The target was the phosphopantetheine-binding protein from Eubacteriales.

Target sequence: MSETEKRVKDIWSEVFHTSDIALTDNFFEIGGDSIKGMQIITKLNQQLSFIEVTDFFEYQTIADIAAKIDQDYSWRE

Starting nanobody, numbered sequentially along its chain: QVQLQESGGGLVQAGGSLRLSCAASGSISSFPLMDWDRQAPGKQRELVATIRSSGRTYYADSVKGRFTISRDNAKNTVYLQMNSLKPEDTAVYYCNALELDSLGLPVGYWGQGTQVTVSS

All structures and binding changes described here came from computation, and none was observed in an experiment.

## Design 1: Y58P/G108E

The binder's Tyr58, in CDR2, lay against the target's Phe28 and Glu29, while Gly108 in CDR3 only grazed the target's Met38. Replacing both was predicted to weaken binding greatly relative to the starting design. The variant could not be placed reliably on the target. Proline removes an aromatic ring and constrains the backbone, and glutamate brings charge near a nonpolar side chain, so either could have been responsible.

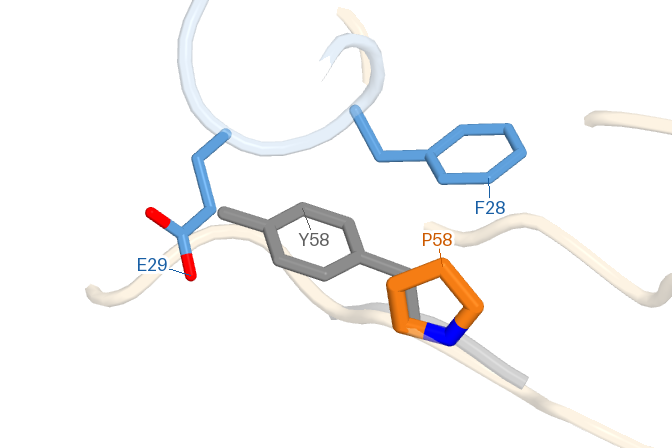
Y58P laid onto the earlier pose, with the old side chain in gray, the new one in orange, and the target's Phe28 and Glu29 in blue. The close-ups each come from a single predicted structure, whose polar contacts are dashed; the description keeps to bonds found in a majority of the models.

## Design 2: D35Y/P106F

The binder's Asp35, in CDR1, hydrogen-bonded to the side chain and backbone of the target's Ser34, despite lying close to the target's like-charged Asp33. Pro106 in CDR3 rested on the target's Met38, Ile41 and Thr42. The prediction for these changes was strongly deleterious, and no dependable binding mode emerged. Both positions may have been too enclosed for an aromatic ring.

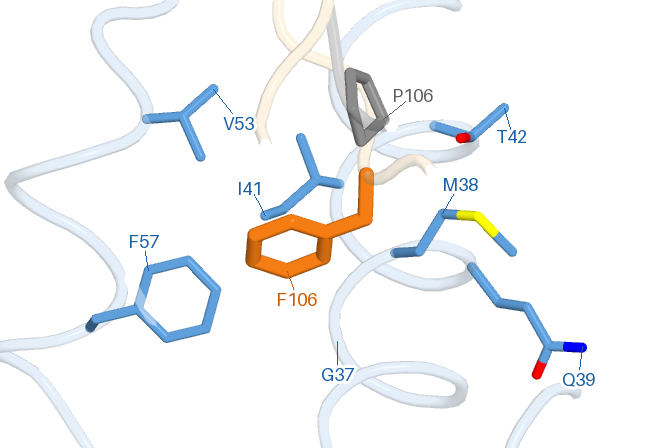
P106F laid onto the earlier pose, near the target's Met38, Ile41 and Thr42.

## Design 3: A97T

Ala97 in the binder's CDR3 made only glancing contact with the target's Ser34. Threonine here was predicted to weaken binding, and the complex became uncertain. So faint a contact explained little, although a branched side chain might have disturbed the base of the loop.

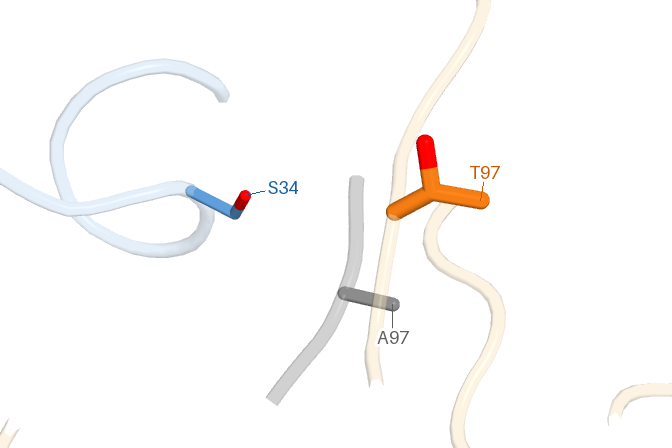
A97T beside the target's Ser34.

## Design 4: L100I/V107W

In the binder's CDR3, Leu100 packed against the target's Val53, and Val107 brushed the target's Met38. This pair of changes was predicted to be beneficial, and the design became the running best. Ile100 kept the Val53 contact and Trp107 remained marginal, while a salt bridge between the binder's Arg52 and the target's Glu58 disappeared. The contacts did not account for the gain, and neither change could be credited alone.

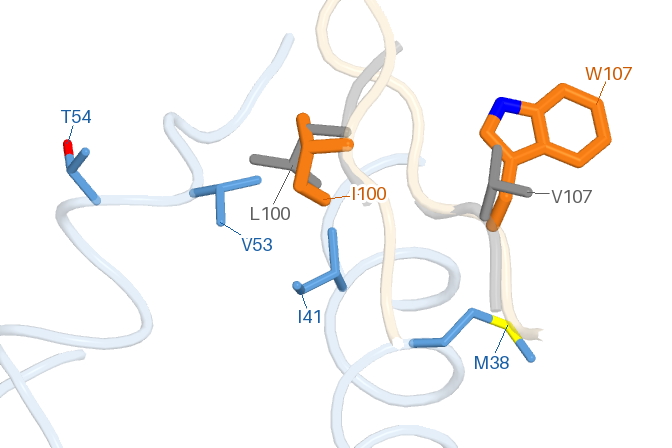
L100I/V107W with the target's Met38, Ile41, Val53 and Thr54.

## Design 5: R52F/I100L/L105R

In the running best, Arg52 of CDR2 lightly touched the target's Phe57 and Gln60. In CDR3, Ile100 met the target's Val53, and Leu105 had no consistent partner. Binding was predicted to weaken sharply with all three replaced, leaving no trustworthy pose. Undoing the isoleucine or adding a charge to CDR3 could have contributed, as could the phenylalanine.

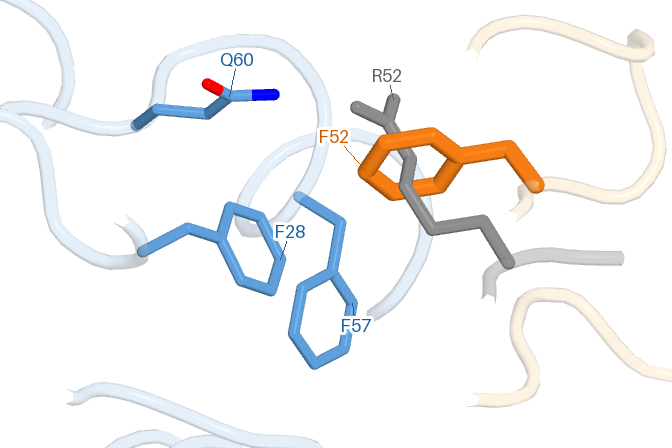
R52F near the target's Phe28, Phe57 and Gln60.

## Design 6: R52F

Here the binder's Arg52, at the edge of the target's Phe57 and Gln60, was changed alone. The substitution was predicted to be deleterious. Phe52 reached the target's Phe28, the binder's Leu47 met the target's Asp33, and the binder's Tyr58 hydrogen-bonded to the target's Gln60 while leaving Glu29. However, the binder's Pro32 lost the target's Phe57, and its Leu33 lost a backbone hydrogen bond to the target's Ser34. In this background, the new packing seemed to come at the expense of CDR1.

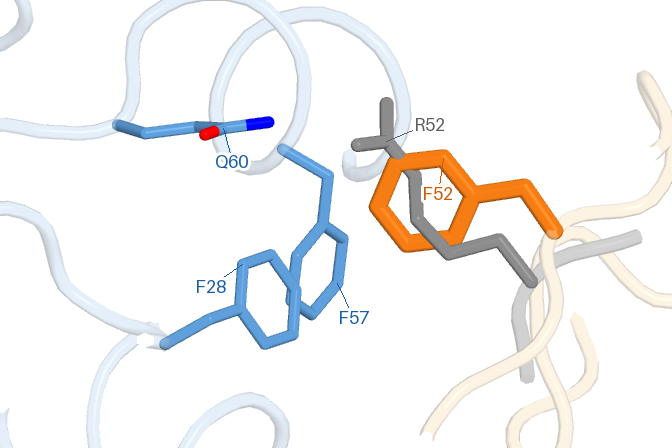
R52F with the target's Phe28, Phe57 and Gln60.

## Design 7: P32E/L33M/L98F

All three binder residues touched the target's Phe57. Leu33 in CDR1 also contacted the target's Phe28 and Ser34, and Leu98 in CDR3 met the target's Ser34 and Met38. Together, the changes were predicted to weaken binding. Those contacts all survived, with Met33 additionally reaching the target's Asp33 and Phe98 its Ile41. Touching more residues did not mean a better fit: the larger ring may have crowded the site, or Glu32 may have suited its aromatic neighbour poorly.

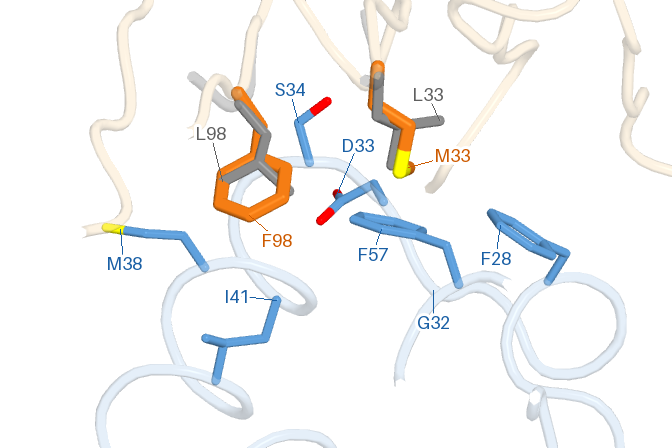
L33M and L98F among the target's Phe28, Asp33, Ser34, Met38, Ile41 and Phe57.

## Design 8: L98R

The binder's Leu98 sat among the target's Ser34, Met38 and Phe57. Arginine was predicted to be highly deleterious, and no reliable complex was obtained. This single change probably forced a long, charged side chain into a largely nonpolar site that offered little compensation for its loss of water.

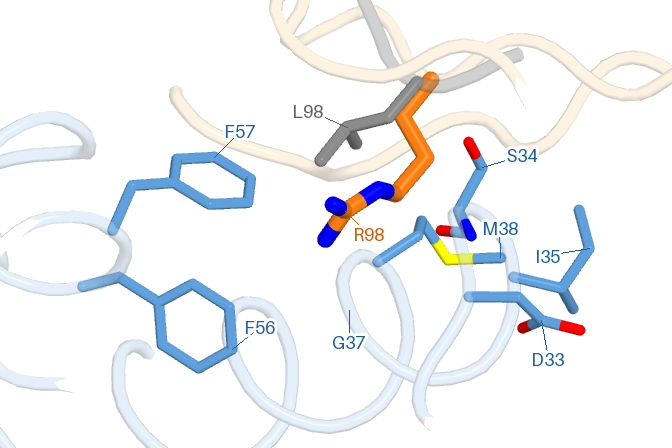
L98R laid onto the earlier pose, near the target's Ser34, Met38 and Phe57.

## Design 9: P32Y

Pro32 in the binder's CDR1 rested against the target's Phe57. Tyrosine was predicted to strengthen binding, and this design took over as the running best. Tyr32 retained Phe57 and extended to the target's Thr54, while the binder's Pro106 gained contact with the target's Val53. The ring probably covered more of this helical surface than proline could.

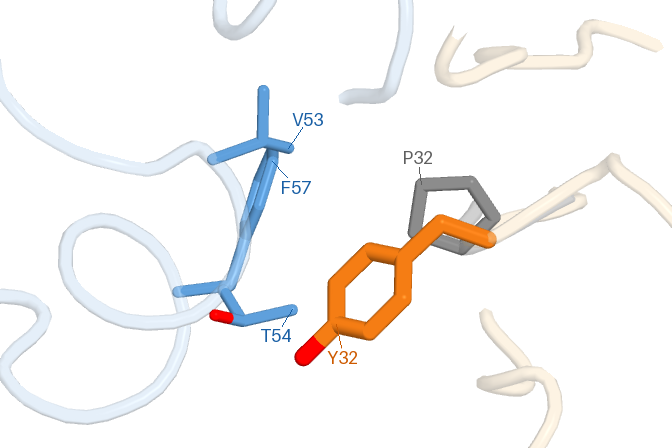
P32Y beside the target's Val53, Thr54 and Phe57.

## Design 10: Y32W/L33N/G108V

The binder's Tyr32 covered the target's Thr54 and Phe57, its Leu33 packed among the target's Phe28, Ser34 and Phe57, and its Gly108 skimmed the target's Ile35 and Met38. A large weakening of binding was predicted for the combination. Val108 pressed against Met38, but Trp32 scarcely reached Phe57, and Asn33 lost that ring while keeping Phe28 and a hydrogen bond to Ser34. The binder's Leu47, Leu98 and Pro106 also shed contacts. Uncovering the target's Phe57 was a plausible cause.

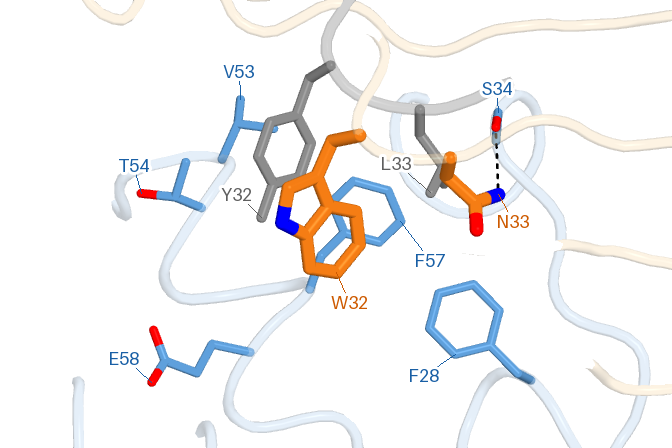
Y32W and L33N with the target's Phe28, Ser34, Thr54 and Phe57.

## Design 11: R52K/L98T

In the running best, Arg52 packed against the target's Phe57, hydrogen-bonded to its backbone and again formed a salt bridge with the target's Glu58. The binder's Leu98 still met the target's Ser34, Met38 and Phe57. These changes were predicted to weaken binding severely, and the binder's placement was unresolved. Lysine keeps the charge but lacks arginine's flat hydrogen-bonding group, while threonine probably left the nonpolar site underfilled.

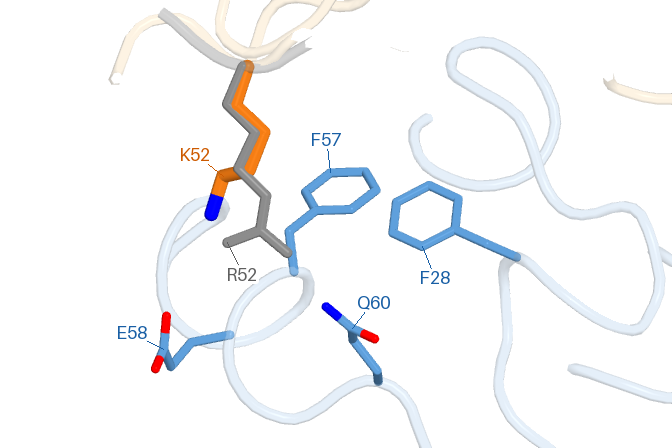
R52K laid onto the earlier pose, near the target's Phe57, Glu58 and Gln60.

## Design 12: D35W/G104R/P106A

The binder's Asp35 held its hydrogen bonds to the target's Ser34. In CDR3, Gly104 grazed the target's Val53, and Pro106 lay on the target's Met38, Ile41 and Val53. The three changes were predicted to be strongly deleterious, with no credible arrangement of the complex. Tryptophan could hardly have reproduced the aspartate's bonds, and replacing both glycine and proline may have reshaped the loop.

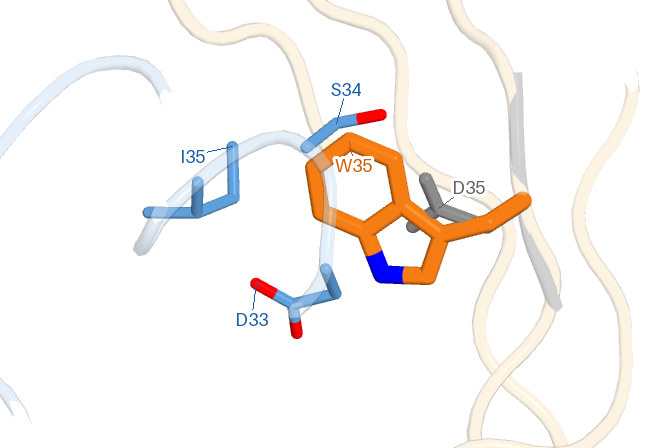
D35W laid onto the earlier pose, beside the target's Asp33, Ser34 and Ile35.

## Design 13: Y58K

The binder's Tyr58 packed against the target's Phe28 and Glu29. With lysine in its place, binding was predicted to weaken greatly, and no convincing pose remained. Although lysine might have paired with Glu29, the result suggested that a ring against Phe28 mattered more than complementary charge.

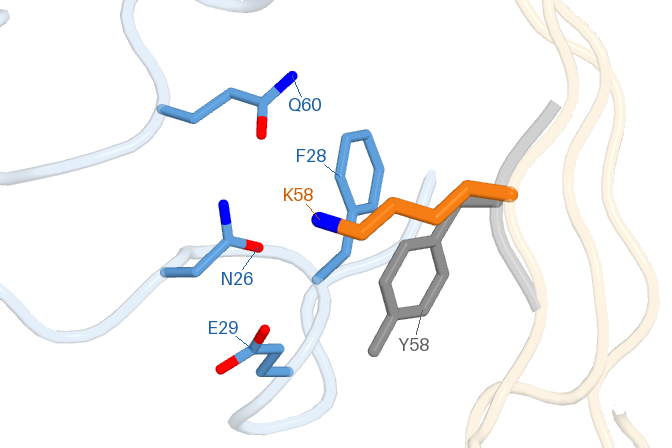
Y58K laid onto the earlier pose, near the target's Phe28, Glu29 and Gln60.

## Design 14: F31L/R52F/T57A

Neither Phe31 in CDR1 nor Thr57 in CDR2 had a steady partner, whereas the binder's Arg52 engaged the target's Phe57 and Glu58. This set was predicted to strengthen binding and became the running best. Leu31 and Ala57 stayed out of regular contact, and Phe52 packed against the target's Phe28 and Phe57. The binder's Tyr32 gained the target's Val53, its Tyr58 exchanged the target's Glu29 for a hydrogen bond to Gln60, and its Leu47 left the target's Phe28.

Because R52F alone had been predicted to be deleterious in design 6, its value probably depended on context. Tyr32 may have steadied CDR1, or the two accompanying changes may have helped indirectly.

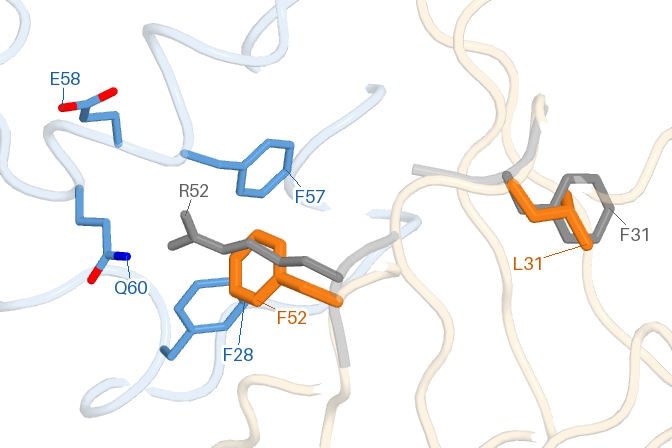
R52F and F31L, with the target's Phe28, Phe57, Glu58 and Gln60.

## Design 15: P106E/Y109R

In the binder's CDR3, Pro106 covered the target's Met38, Ile41 and Val53, and Tyr109 just reached the target's Ile35. Introducing the two charges was predicted to be highly deleterious. Glu106 had no lasting contact, and Arg109 remained peripheral. The binder's Leu47 regained the target's Phe28, but its Leu33 lost both that contact and the backbone bond to the target's Ser34. Glutamate was likely a poor match for the hydrophobic patch that proline had covered.

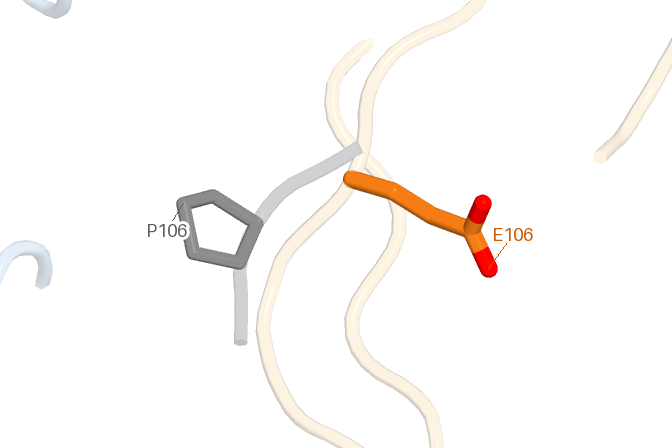
P106E, with the previous binder laid onto the new pose and no target residue near enough to draw.

## Design 16: G104L

The binder's Gly104 made only a faint contact with the target's Val53. Leucine was predicted to weaken binding. It found no stable partner, and the binder's Leu33 lost its backbone bond to the target's Ser34, although framework residues Asp37 and Leu47 gained the target's Asp33 and Phe28, respectively. Glycine may have allowed a loop conformation that leucine resisted.

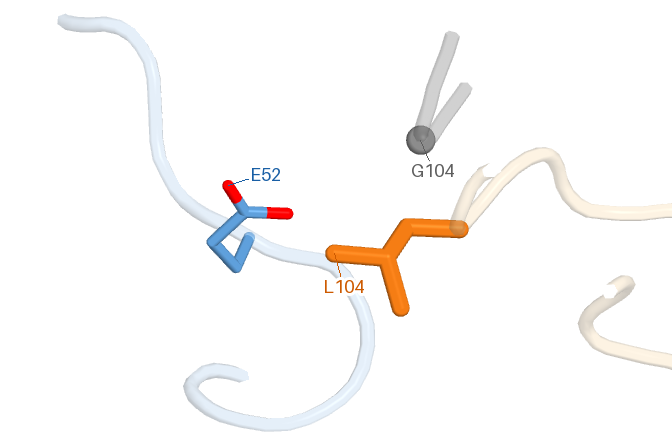
G104L near the target's Glu52.

## Design 17: D35Q/L98I

Both binder residues bordered the target's Ser34, Asp35 through hydrogen bonds and Leu98 through packing that extended to the target's Met38 and Phe57. The pair was predicted to weaken binding drastically, and the complex could not be modelled with confidence. Glutamine removes the like-charge pairing with the target's Asp33 but is longer, and isoleucine branches closer to the backbone. Either could have upset a close fit.

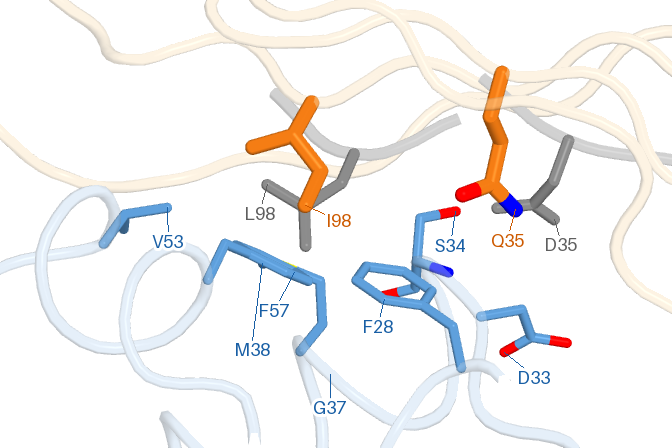
D35Q/L98I with the target's Asp33, Ser34, Met38 and Phe57.

## Design 18: Y32P/F52R/I100L

The binder's Tyr32 spanned the target's Val53, Thr54 and Phe57, its Phe52 met the target's Phe28 and Phe57, and its Ile100 touched the target's Val53. Restoring all three starting residues was predicted to be strongly deleterious, and no reliable pose was found. They appeared to matter as a group, since Leu31, Ala57 and Trp107 did not sustain the modelled interface without them.

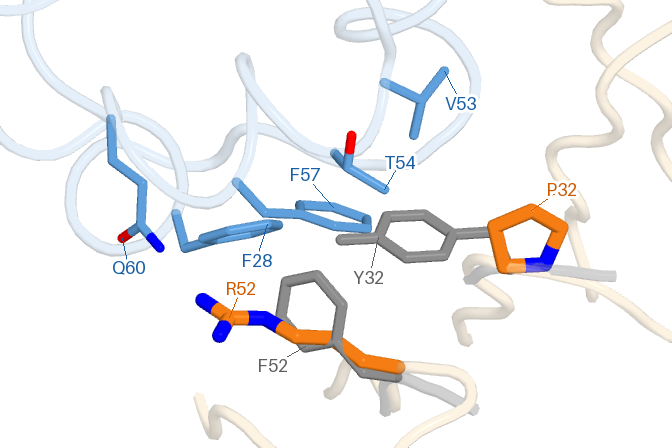
Y32P and F52R near the target's Phe28, Val53, Thr54 and Phe57.

## What the target wants

Design 14 was the best overall, carrying F31L/P32Y/R52F/T57A/L100I/V107W. It had a confidently modelled interface and was predicted to bind far more strongly than the starting nanobody.

Final sequence: QVQLQESGGGLVQAGGSLRLSCAASGSISSLYLMDWDRQAPGKQRELVATIFSSGRAYYADSVKGRFTISRDNAKNTVYLQMNSLKPEDTAVYYCNALEIDSLGLPWGYWGQGTQVTVSS

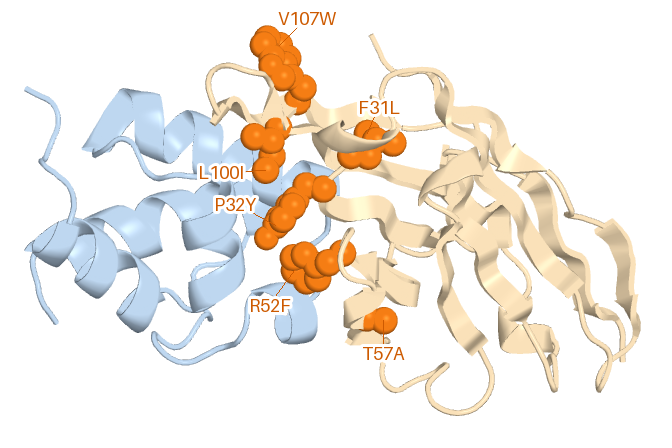
The final complex, with the target in pale blue, the binder in pale orange, and side chains that differ from the start as orange spheres.

The predictions favored aromatic and aliphatic cover over the target's Phe28 and Phe57. The binder's Tyr32, Leu33 and Tyr58 supplied it, with single changes supporting tyrosine at both 32 and 58. Phenylalanine at binder position 52 was favored only in combination, and a salt bridge to the target's Glu58 appeared dispensable.

Across the target's Met38, Ile41 and Val53, the predictions favored nonpolar CDR3 residues of moderate size: Leu98, Ile100 and Pro106. The binder's Asn96 and Trp110 covered the target's Ile35 but were never varied. The target's Ser34 was the main polar anchor, bonding to the backbone of the binder's Leu33 and to its Asp35. Every design that replaced Asp35 was predicted to bind much more weakly, despite the nearby like charge, though each carried other changes.

The predictions argued against positive charge at binder positions 58 and 98, against enlarging Ala97 or Gly104, and, less directly, against charge or bulk at 106. They favored extending nonpolar packing only where the hydrogen bonds to the target's Ser34 survived.